The target is a pyridoxamine 5'-phosphate oxidase family protein from Actinomycetota, and the starting binder is a nanobody. Residues are numbered sequentially along each chain.

Target: MTVQTWLVDLSGDECARLLEAAVVGRLGVVIQGRPEIFPVSHVYDAESGSVAFPTGGHTKIHAALEWPWVAYEIDGLDESAETAWSVQVVGRAEEITDLELIERLSRLRAERVRWISGESVRWLRIVAVKVSGRRIQAVSPE
Starting binder: DVQLVESGGGLVQPGGSLRLSCAASESTLSGYSIAWYRQGPGEQRELVAVIFTDDGTHYADSVKGRFTISRDNAKNMVYLLMSNLRPEDTAVYYCNRGFLAPWGQGTQVTVSS

Structure prediction before any mutation:
Amino acid sequence: MTVQTWLVDLSGDECARLLEAAVVGRLGVVIQGRPEIFPVSHVYDAESGSVAFPTGGHTKIHAALEWPWVAYEIDGLDESAETAWSVQVVGRAEEITDLELIERLSRLRAERVRWISGESVRWLRIVAVKVSGRRIQAVSPE
Amino acid sequence: DVQLVESGGGLVQPGGSLRLSCAASESTLSGYSIAWYRQGPGEQRELVAVIFTDDGTHYADSVKGRFTISRDNAKNMVYLLMSNLRPEDTAVYYCNRGFLAPWGQGTQVTVSS
């Protein structure tokens, strides 16, 4: 028997559900022409359809605002279901300056990631130009 | 809770033009990046164009040079001007604040001879 792997594109709705459920992802930025990856904890703002996160005052993330194109990635593996999946958001990072929104997002994050202390006064969101996701099922013959 | 309403669709011949409009009734669009998406028959919804809060723009490769997204803050409107339309542009067009936000009803664009 042949080994078969199924690669399935995720719908936008599936990507949204996965982004809503996840709390940590990988932010890819370009700093001085080189890629860097930062783990961030995000909230999903369903009203705007945007991933948002506090920067923690990181100088490197602030430098990315001069070249604001970013990628954000989440993934998961389910060994019992023999599946793996990933979701990527590509877009522009922009700073959130609306204080009422910042307060709401801060409360949402605190409810989901209570063990992370320290709150940044600066928040970014990603205005997506591409959202894509893939699921891989490994089928082992035998 | 704010719904965006699309309008301006219709039947047009190949090579023609249409301008789509995106309106909000209870909030100001100037504070948001606004995107146009489309969904053709049997297809998934795809991005067409984005206008960011700083009025920068981004276009899908399939529409670059033919479509123009613009914003009129005085009228609280975002527009998609579609020129040199092709049959493959036939779709329901939606405007939205983000790819993953709730969708309106859209406006149908049909390009056929």

The structures here are computed models, and the effects on binding are estimates drawn from them; no experiment has tested either.

If we swap in the F52Q variant, does the binder hold onto the target any differently?

Prediction: Yes, it loses hold, and by a large margin. F52 sits in CDR2, where its ring rests against W69, R92, V127 and V129 of the target. With Q52 the model no longer settles on a pose it can trust. A likely reason is that glutamine's polar amide is a poor replacement for a greasy ring on a largely nonpolar patch. The starting design remains the reference.

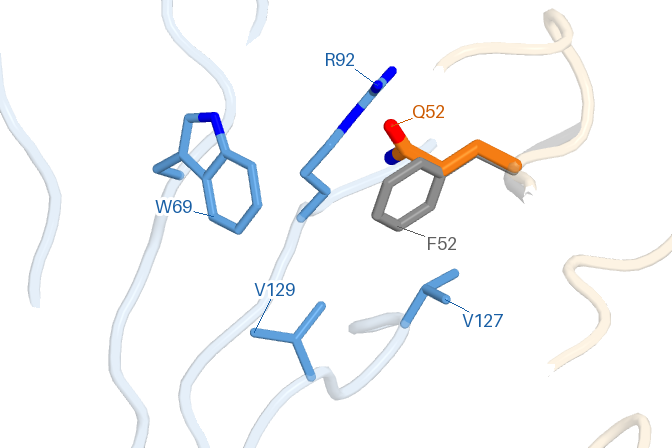
Close-up of F52Q laid onto the earlier design's pose, with the old side chain in gray, the new one in orange and target residues W69, R92, V127 and V129 in blue. Throughout, dashed lines are the polar contacts of just the one model drawn; a bond that most other predictions lack is treated as absent in the text.

Does F52Y leave binding unchanged?

Prediction: No, binding goes down, again by a lot. This mutation keeps the aromatic ring at CDR2 position 52 and adds only a hydroxyl. Even so, the contacts F52 makes with W69, R92, V127 and V129 can't be relied on in the variant, because its modeled pose is uncertain. Perhaps the extra polar group is unwelcome beside those nonpolar side chains. The reference keeps its phenylalanine.

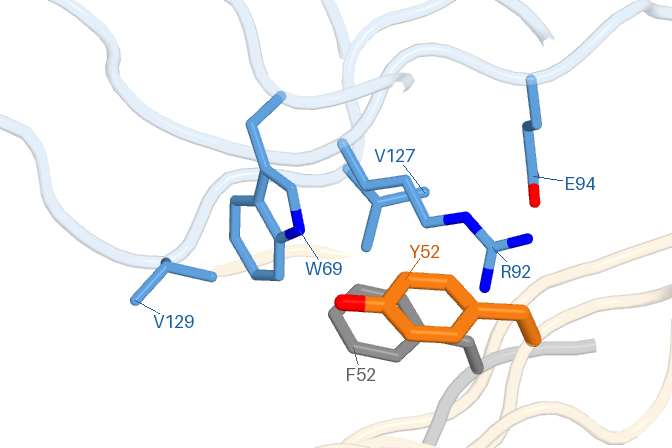
Close-up of F52Y with target residues W69, R92, E94, V127 and V129.

Can D54W be regarded as beneficial for engagement of the target?

Prediction: No, it is strongly detrimental. D54, also in CDR2, forms a salt bridge with the target's R92 in the reference. Tryptophan is bulky and carries no negative charge, so it cannot make that salt bridge, and the model finds no dependable placement for the variant. Losing the charge pair is the simplest inferred explanation. The starting design is still the one to beat.

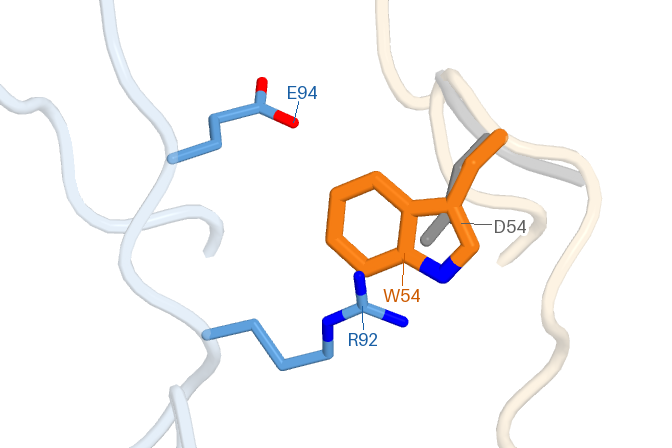
Close-up of D54W laid onto the earlier design's pose, with target residues R92 and E94.

Is G31S + A101G a neutral change as far as binding goes?

Prediction: No, it's beneficial, and the variant becomes the new reference, so both mutations are carried forward. In CDR1, G31 only grazes the target's R125, and S31 makes no lasting contact either. In CDR3, A101 touches S48, while G101 forms a backbone-to-backbone H-bond with G49. Nearby, the binder's L100 gains contact with V131, though F52 gives up V129. The new H-bond may help, but the two mutations arrive together, so neither can claim the gain.

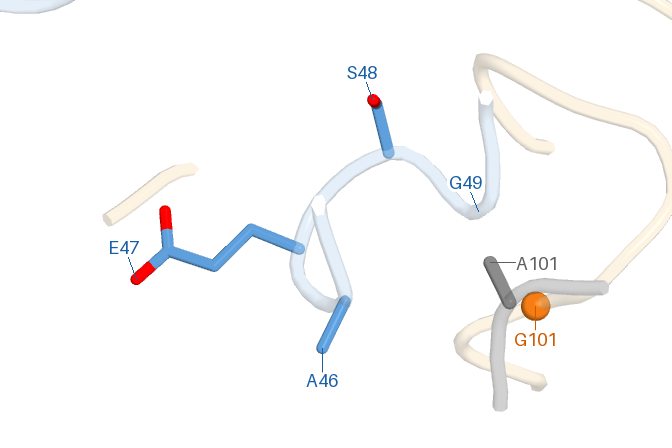
Close-up of A101G with target residues A46, E47, S48 and G49.

If we swap in the F52E + G101R variant, does the binder hold onto the target any differently?

Prediction: Yes, it holds on far less well. In the reference, F52 rests on W69, R92 and V127, and G101 has its backbone H-bond with G49. The variant adopts a different pose: E52 now lies against the target's G57 and T59, and R101 only brushes S117. Two uncharged residues have become charged ones, which may be why the original arrangement is abandoned, but the pair can't be untangled. Neither mutation is kept.

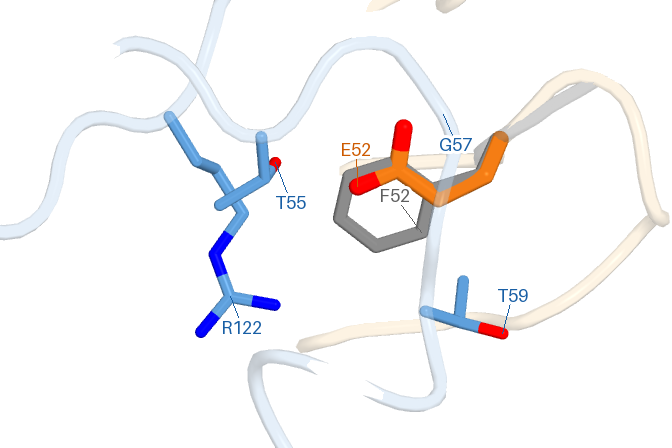
Close-up of F52E, with the old binder laid onto the new pose and target residues T55, G57, T59 and R122.

Does S33R leave binding unchanged?

Prediction: No, binding goes down sharply. S33 is a small CDR1 residue that H-bonds to the target's E94 and touches V127. Arginine has the opposite charge to E94, which might look promising, yet the model can't place this variant with confidence. The long side chain is probably too large for the space serine occupies. S33 stays in the reference.

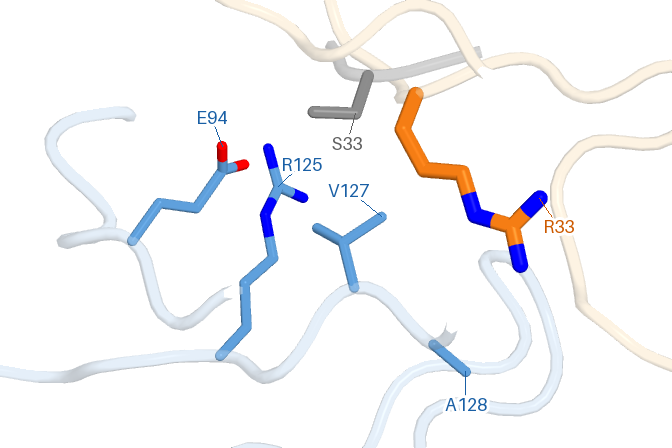
Close-up of S33R with target residues E94, R125, V127 and A128.

Can V50L + D54N be regarded as beneficial for engagement of the target?

Prediction: No, it is detrimental, and heavily so. V50 in CDR2 makes only light contact with V127, A128 and V129, whereas D54 holds the salt bridge to R92. Asparagine is similar in size to aspartate but uncharged, so that salt bridge can't form, and the variant has no reliable modeled pose. The missing charge is a plausible cause, though V50L may contribute too. The reference is unchanged.

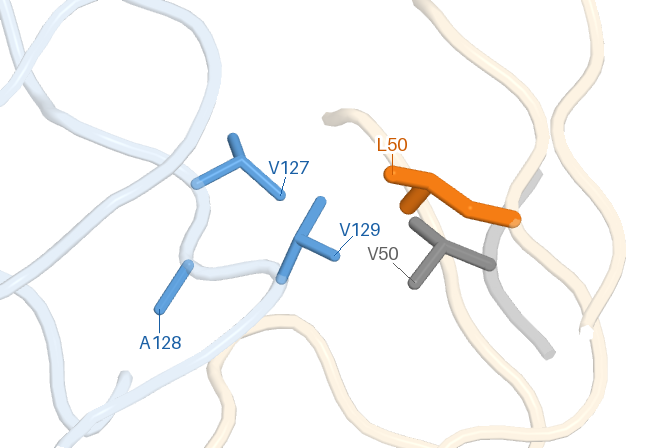
Close-up of V50L with target residues V127, A128 and V129.

Is L100M a neutral change as far as binding goes?

Prediction: Yes, about neutral. L100, in CDR3, contacts A16, Y44, G49 and V131, with backbone H-bonds to Y44 and G49. M100 keeps A16 and the Y44 H-bond, picks up G12 and D13, and loses the rest. Swapping one flexible nonpolar side chain for another seems to trade contacts without a net gain. With no improvement, the reference keeps L100.

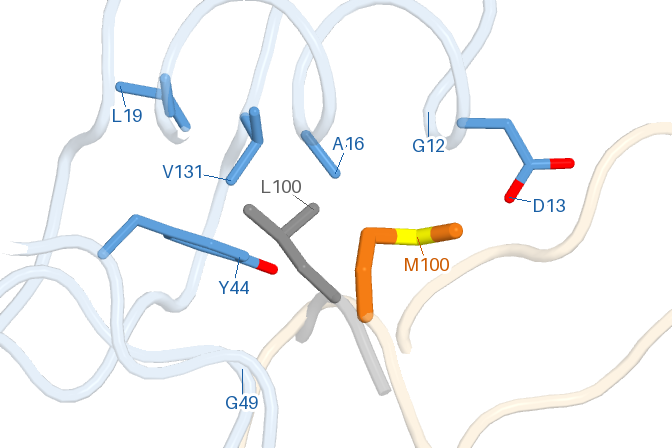
Close-up of L100M with target residues G12, D13, A16, L19, Y44, G49 and V131.

If we swap in the R97S variant, does the binder hold onto the target any differently?

Prediction: Yes, it loses some hold. R97 in CDR3 uses its backbone to H-bond to the target's R125, and S97 keeps that bond. Elsewhere, the binder's D1 gains a salt bridge with R104, while L100 loses V131. The listed contacts don't fully explain the drop, but it suggests that arginine's long, charged side chain matters beyond the backbone bond. R97 stays.

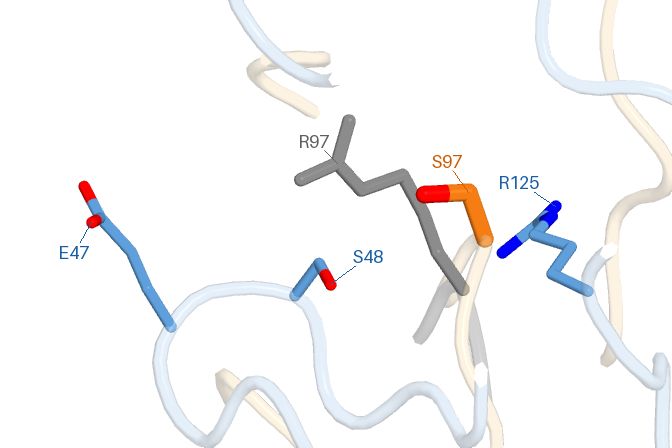
Close-up of R97S with target residues E47, S48 and R125.

Does T53D + R97M leave binding unchanged?

Prediction: No, binding goes down, and the fall is large. T53 in CDR2 sits at the edge of the target's E94, and R97 has its backbone H-bond to R125. In the variant, neither residue has a trustworthy position. Placing D53 near E94 brings two negative charges together, a likely source of repulsion, but R97M could share the blame. Both mutations are dropped.

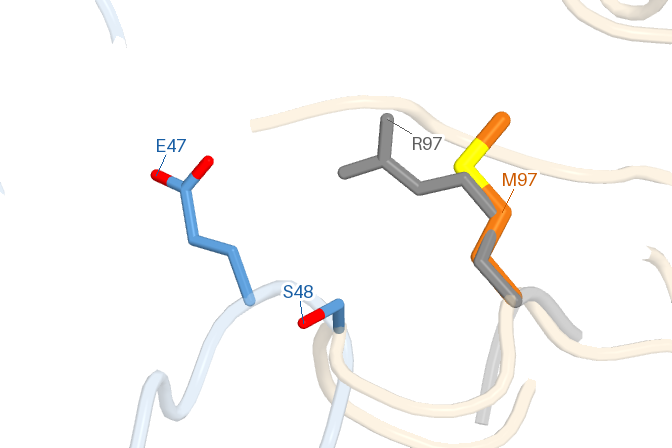
Close-up of R97M laid onto the earlier design's pose, with target residues E47 and S48.

Can F99Y + G101D be regarded as beneficial for engagement of the target?

Prediction: No, it is detrimental. In the reference, the CDR3 residue F99 rests on A128, and G101 has its backbone bond to G49. The variant shifts its pose: Y99 H-bonds to the backbone of V43 and contacts D45, S50, L101 and L105, while D101 has no lasting contact. Binder residues Q44 and R45 also gain polar links, to D13 and E47, but L100 leaves A16 and V131. The new contacts evidently don't compensate, and the harm can't be assigned to either mutation. The reference stands.

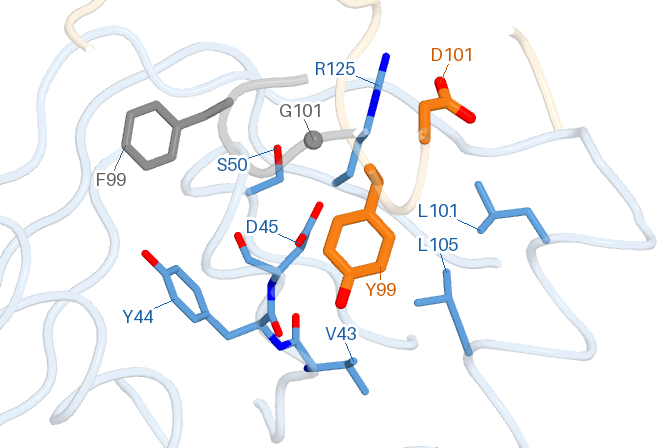
Close-up of F99Y + G101D, with the old binder laid onto the new pose and target residues V43, Y44, D45, S50, L101, L105 and R125.

Is V50N + R97L a neutral change as far as binding goes?

Prediction: No, it's severely detrimental. V50 lightly touches V127, A128 and V129, and R97 reaches R125 through its backbone. The variant's pose is too uncertain to say what replaces those contacts. Polar N50 facing a nonpolar stretch is one possible problem, and the lost charge at 97 is another; this pairing can't separate them. V50 and R97 both remain.

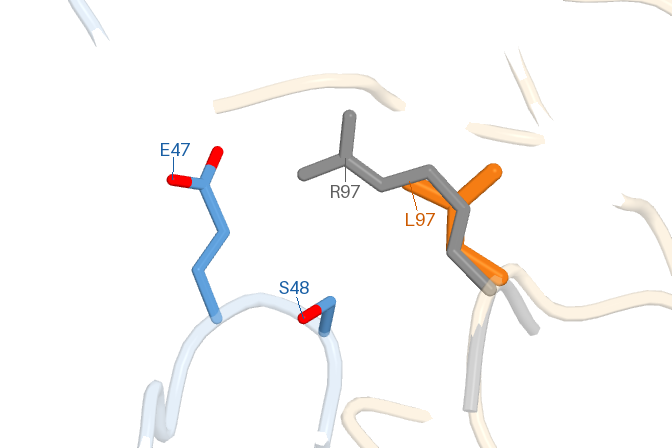
Close-up of R97L with target residues E47 and S48.

If we swap in the G98T variant, does the binder hold onto the target any differently?

Prediction: Yes, its grip weakens. G98 in CDR3 pairs backbone to backbone with the target's S48. T98 instead uses its side chain to H-bond to the backbones of S48 and G49, and touches both residues. That looks like a gain locally, but L100 loses V131 and P102 loses E47. The added bulk may be disturbing the rest of the loop. Glycine stays at 98.

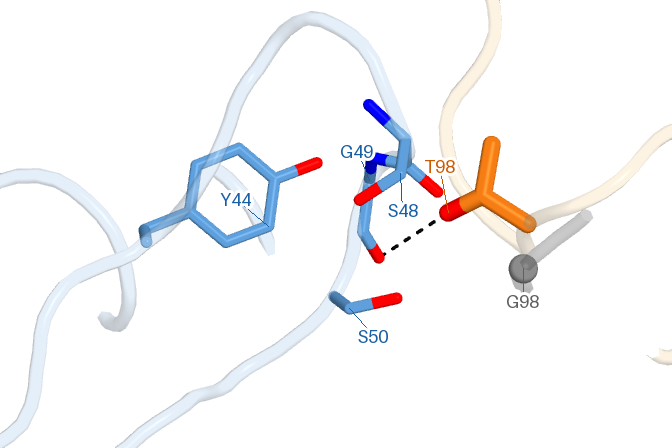
Close-up of G98T with target residues Y44, S48, G49 and S50.

Does F52K leave binding unchanged?

Prediction: No, binding goes down steeply. F52 lies against W69, R92 and V127, and the model can't settle K52 in its place. Lysine swaps a nonpolar ring for a positive charge, which would probably be repelled by the target's R92. The reference carries on with F52.

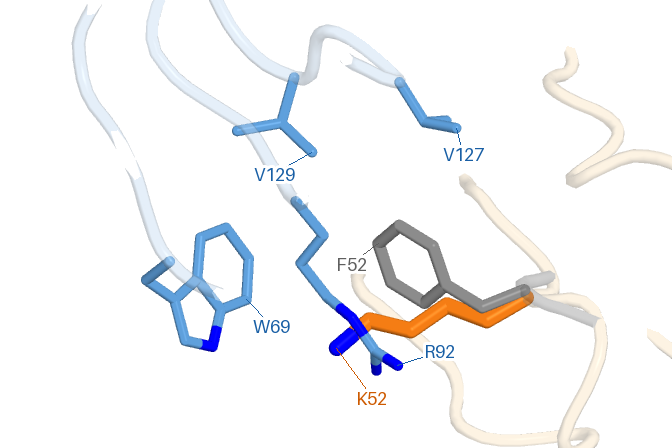
Close-up of F52K laid onto the earlier design's pose, with target residues W69, R92, V127 and V129.

Can F52I be regarded as beneficial for engagement of the target?

Prediction: No, it is detrimental, once more by a wide margin. Isoleucine is as nonpolar as phenylalanine, yet no convincing pose emerges to replace the contacts with W69, R92 and V127. Greasiness alone therefore seems insufficient here; the flat aromatic ring appears to matter as well. The mutation is not adopted.

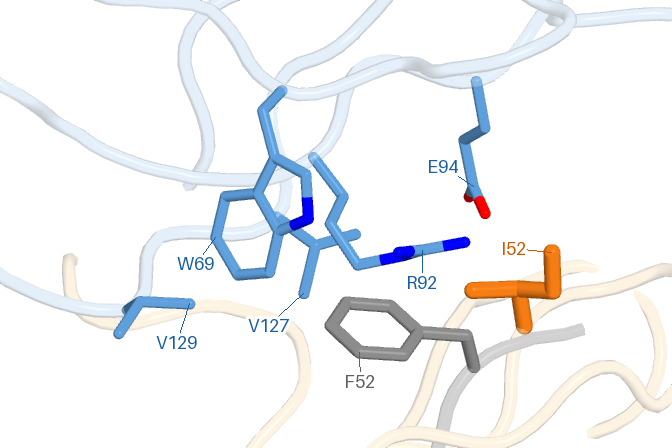
Close-up of F52I with target residues W69, R92, E94, V127 and V129.

Is L100A a neutral change as far as binding goes?

Prediction: No, it's beneficial, and L100A joins G31S and A101G in the new reference. At first sight this is surprising, since L100 contacts A16, Y44, G49 and V131 and has backbone H-bonds to Y44 and G49, whereas A100 only skims this region. The gains come from its neighbors: F99 reaches A16, R97 touches S48, and S31 forms a backbone H-bond to R125. Trimming the side chain probably makes room for F99 to settle in.

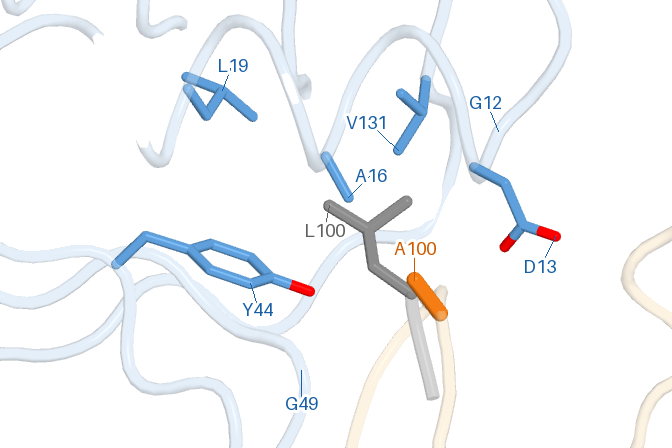
Close-up of L100A with target residues G12, D13, A16, L19, Y44, G49 and V131.

If we swap in the F52L + H58Y variant, does the binder hold onto the target any differently?

Prediction: Yes, it holds on much less well. L52 still touches R92 and V127, as F52 does, and Y58, also in CDR2, keeps H58's contact with V129 while adding W69. The contacts alone don't account for so large a drop. Loss of the aromatic ring at 52 is a reasonable suspect, but H58Y can't be cleared. Both mutations are left out.

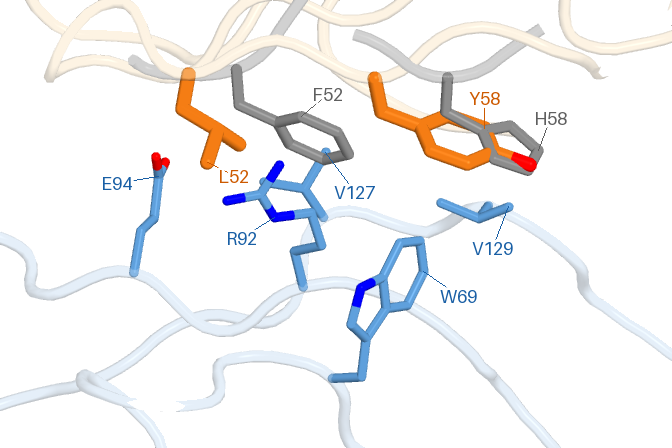
Close-up of F52L + H58Y with target residues W69, R92, E94, V127 and V129.

The best design overall is therefore the L100A variant, which carries G31S, A101G and L100A. It is predicted to bind far better than the starting nanobody.

Final binder: DVQLVESGGGLVQPGGSLRLSCAASESTLSSYSIAWYRQGPGEQRELVAVIFTDDGTHYADSVKGRFTISRDNAKNMVYLLMSNLRPEDTAVYYCNRGFAGPWGQGTQVTVSS

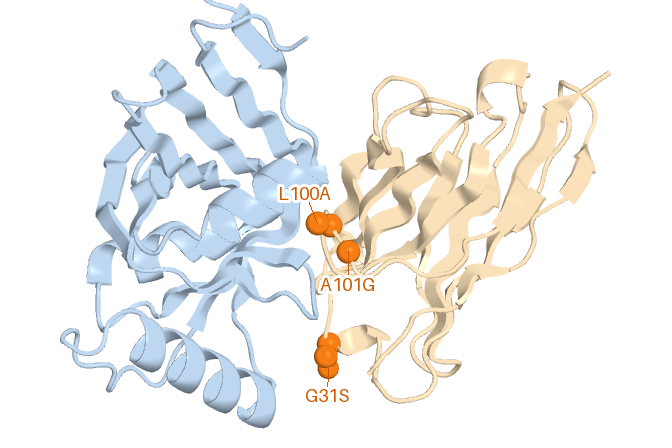
The whole final complex, with the target in pale blue, the binder in pale orange and the side chains that differ from the start as orange spheres.

So what does this target want from a binder? The predictions favor a phenylalanine at position 52, set against R92 and V127: polar, charged, aliphatic and even tyrosine replacements all do far worse, though E and L were tried only alongside other mutations. Next to it, position 54 wants a negative charge to pair with R92. Position 33 favors a small polar residue that can H-bond to E94, not a long arginine.

In CDR3, the predictions favor F99 as the main nonpolar contact, reaching A16, L19, Y44, A128 and V131, with a small alanine beside it at 100. Glycine suits 98, where backbone pairing with S48 matters more than extra side-chain contacts. Arginine is the safest choice at 97, although only the serine swap was tested alone. Glycine at 101 arrived with G31S, so its own share of the gain is unknown.

What to avoid is bulk at 33 and 98, loss of charge at 54 and, more tentatively, a negative charge at 53 near E94. V50 is best left alone too, though both of its mutations were tested only in pairs.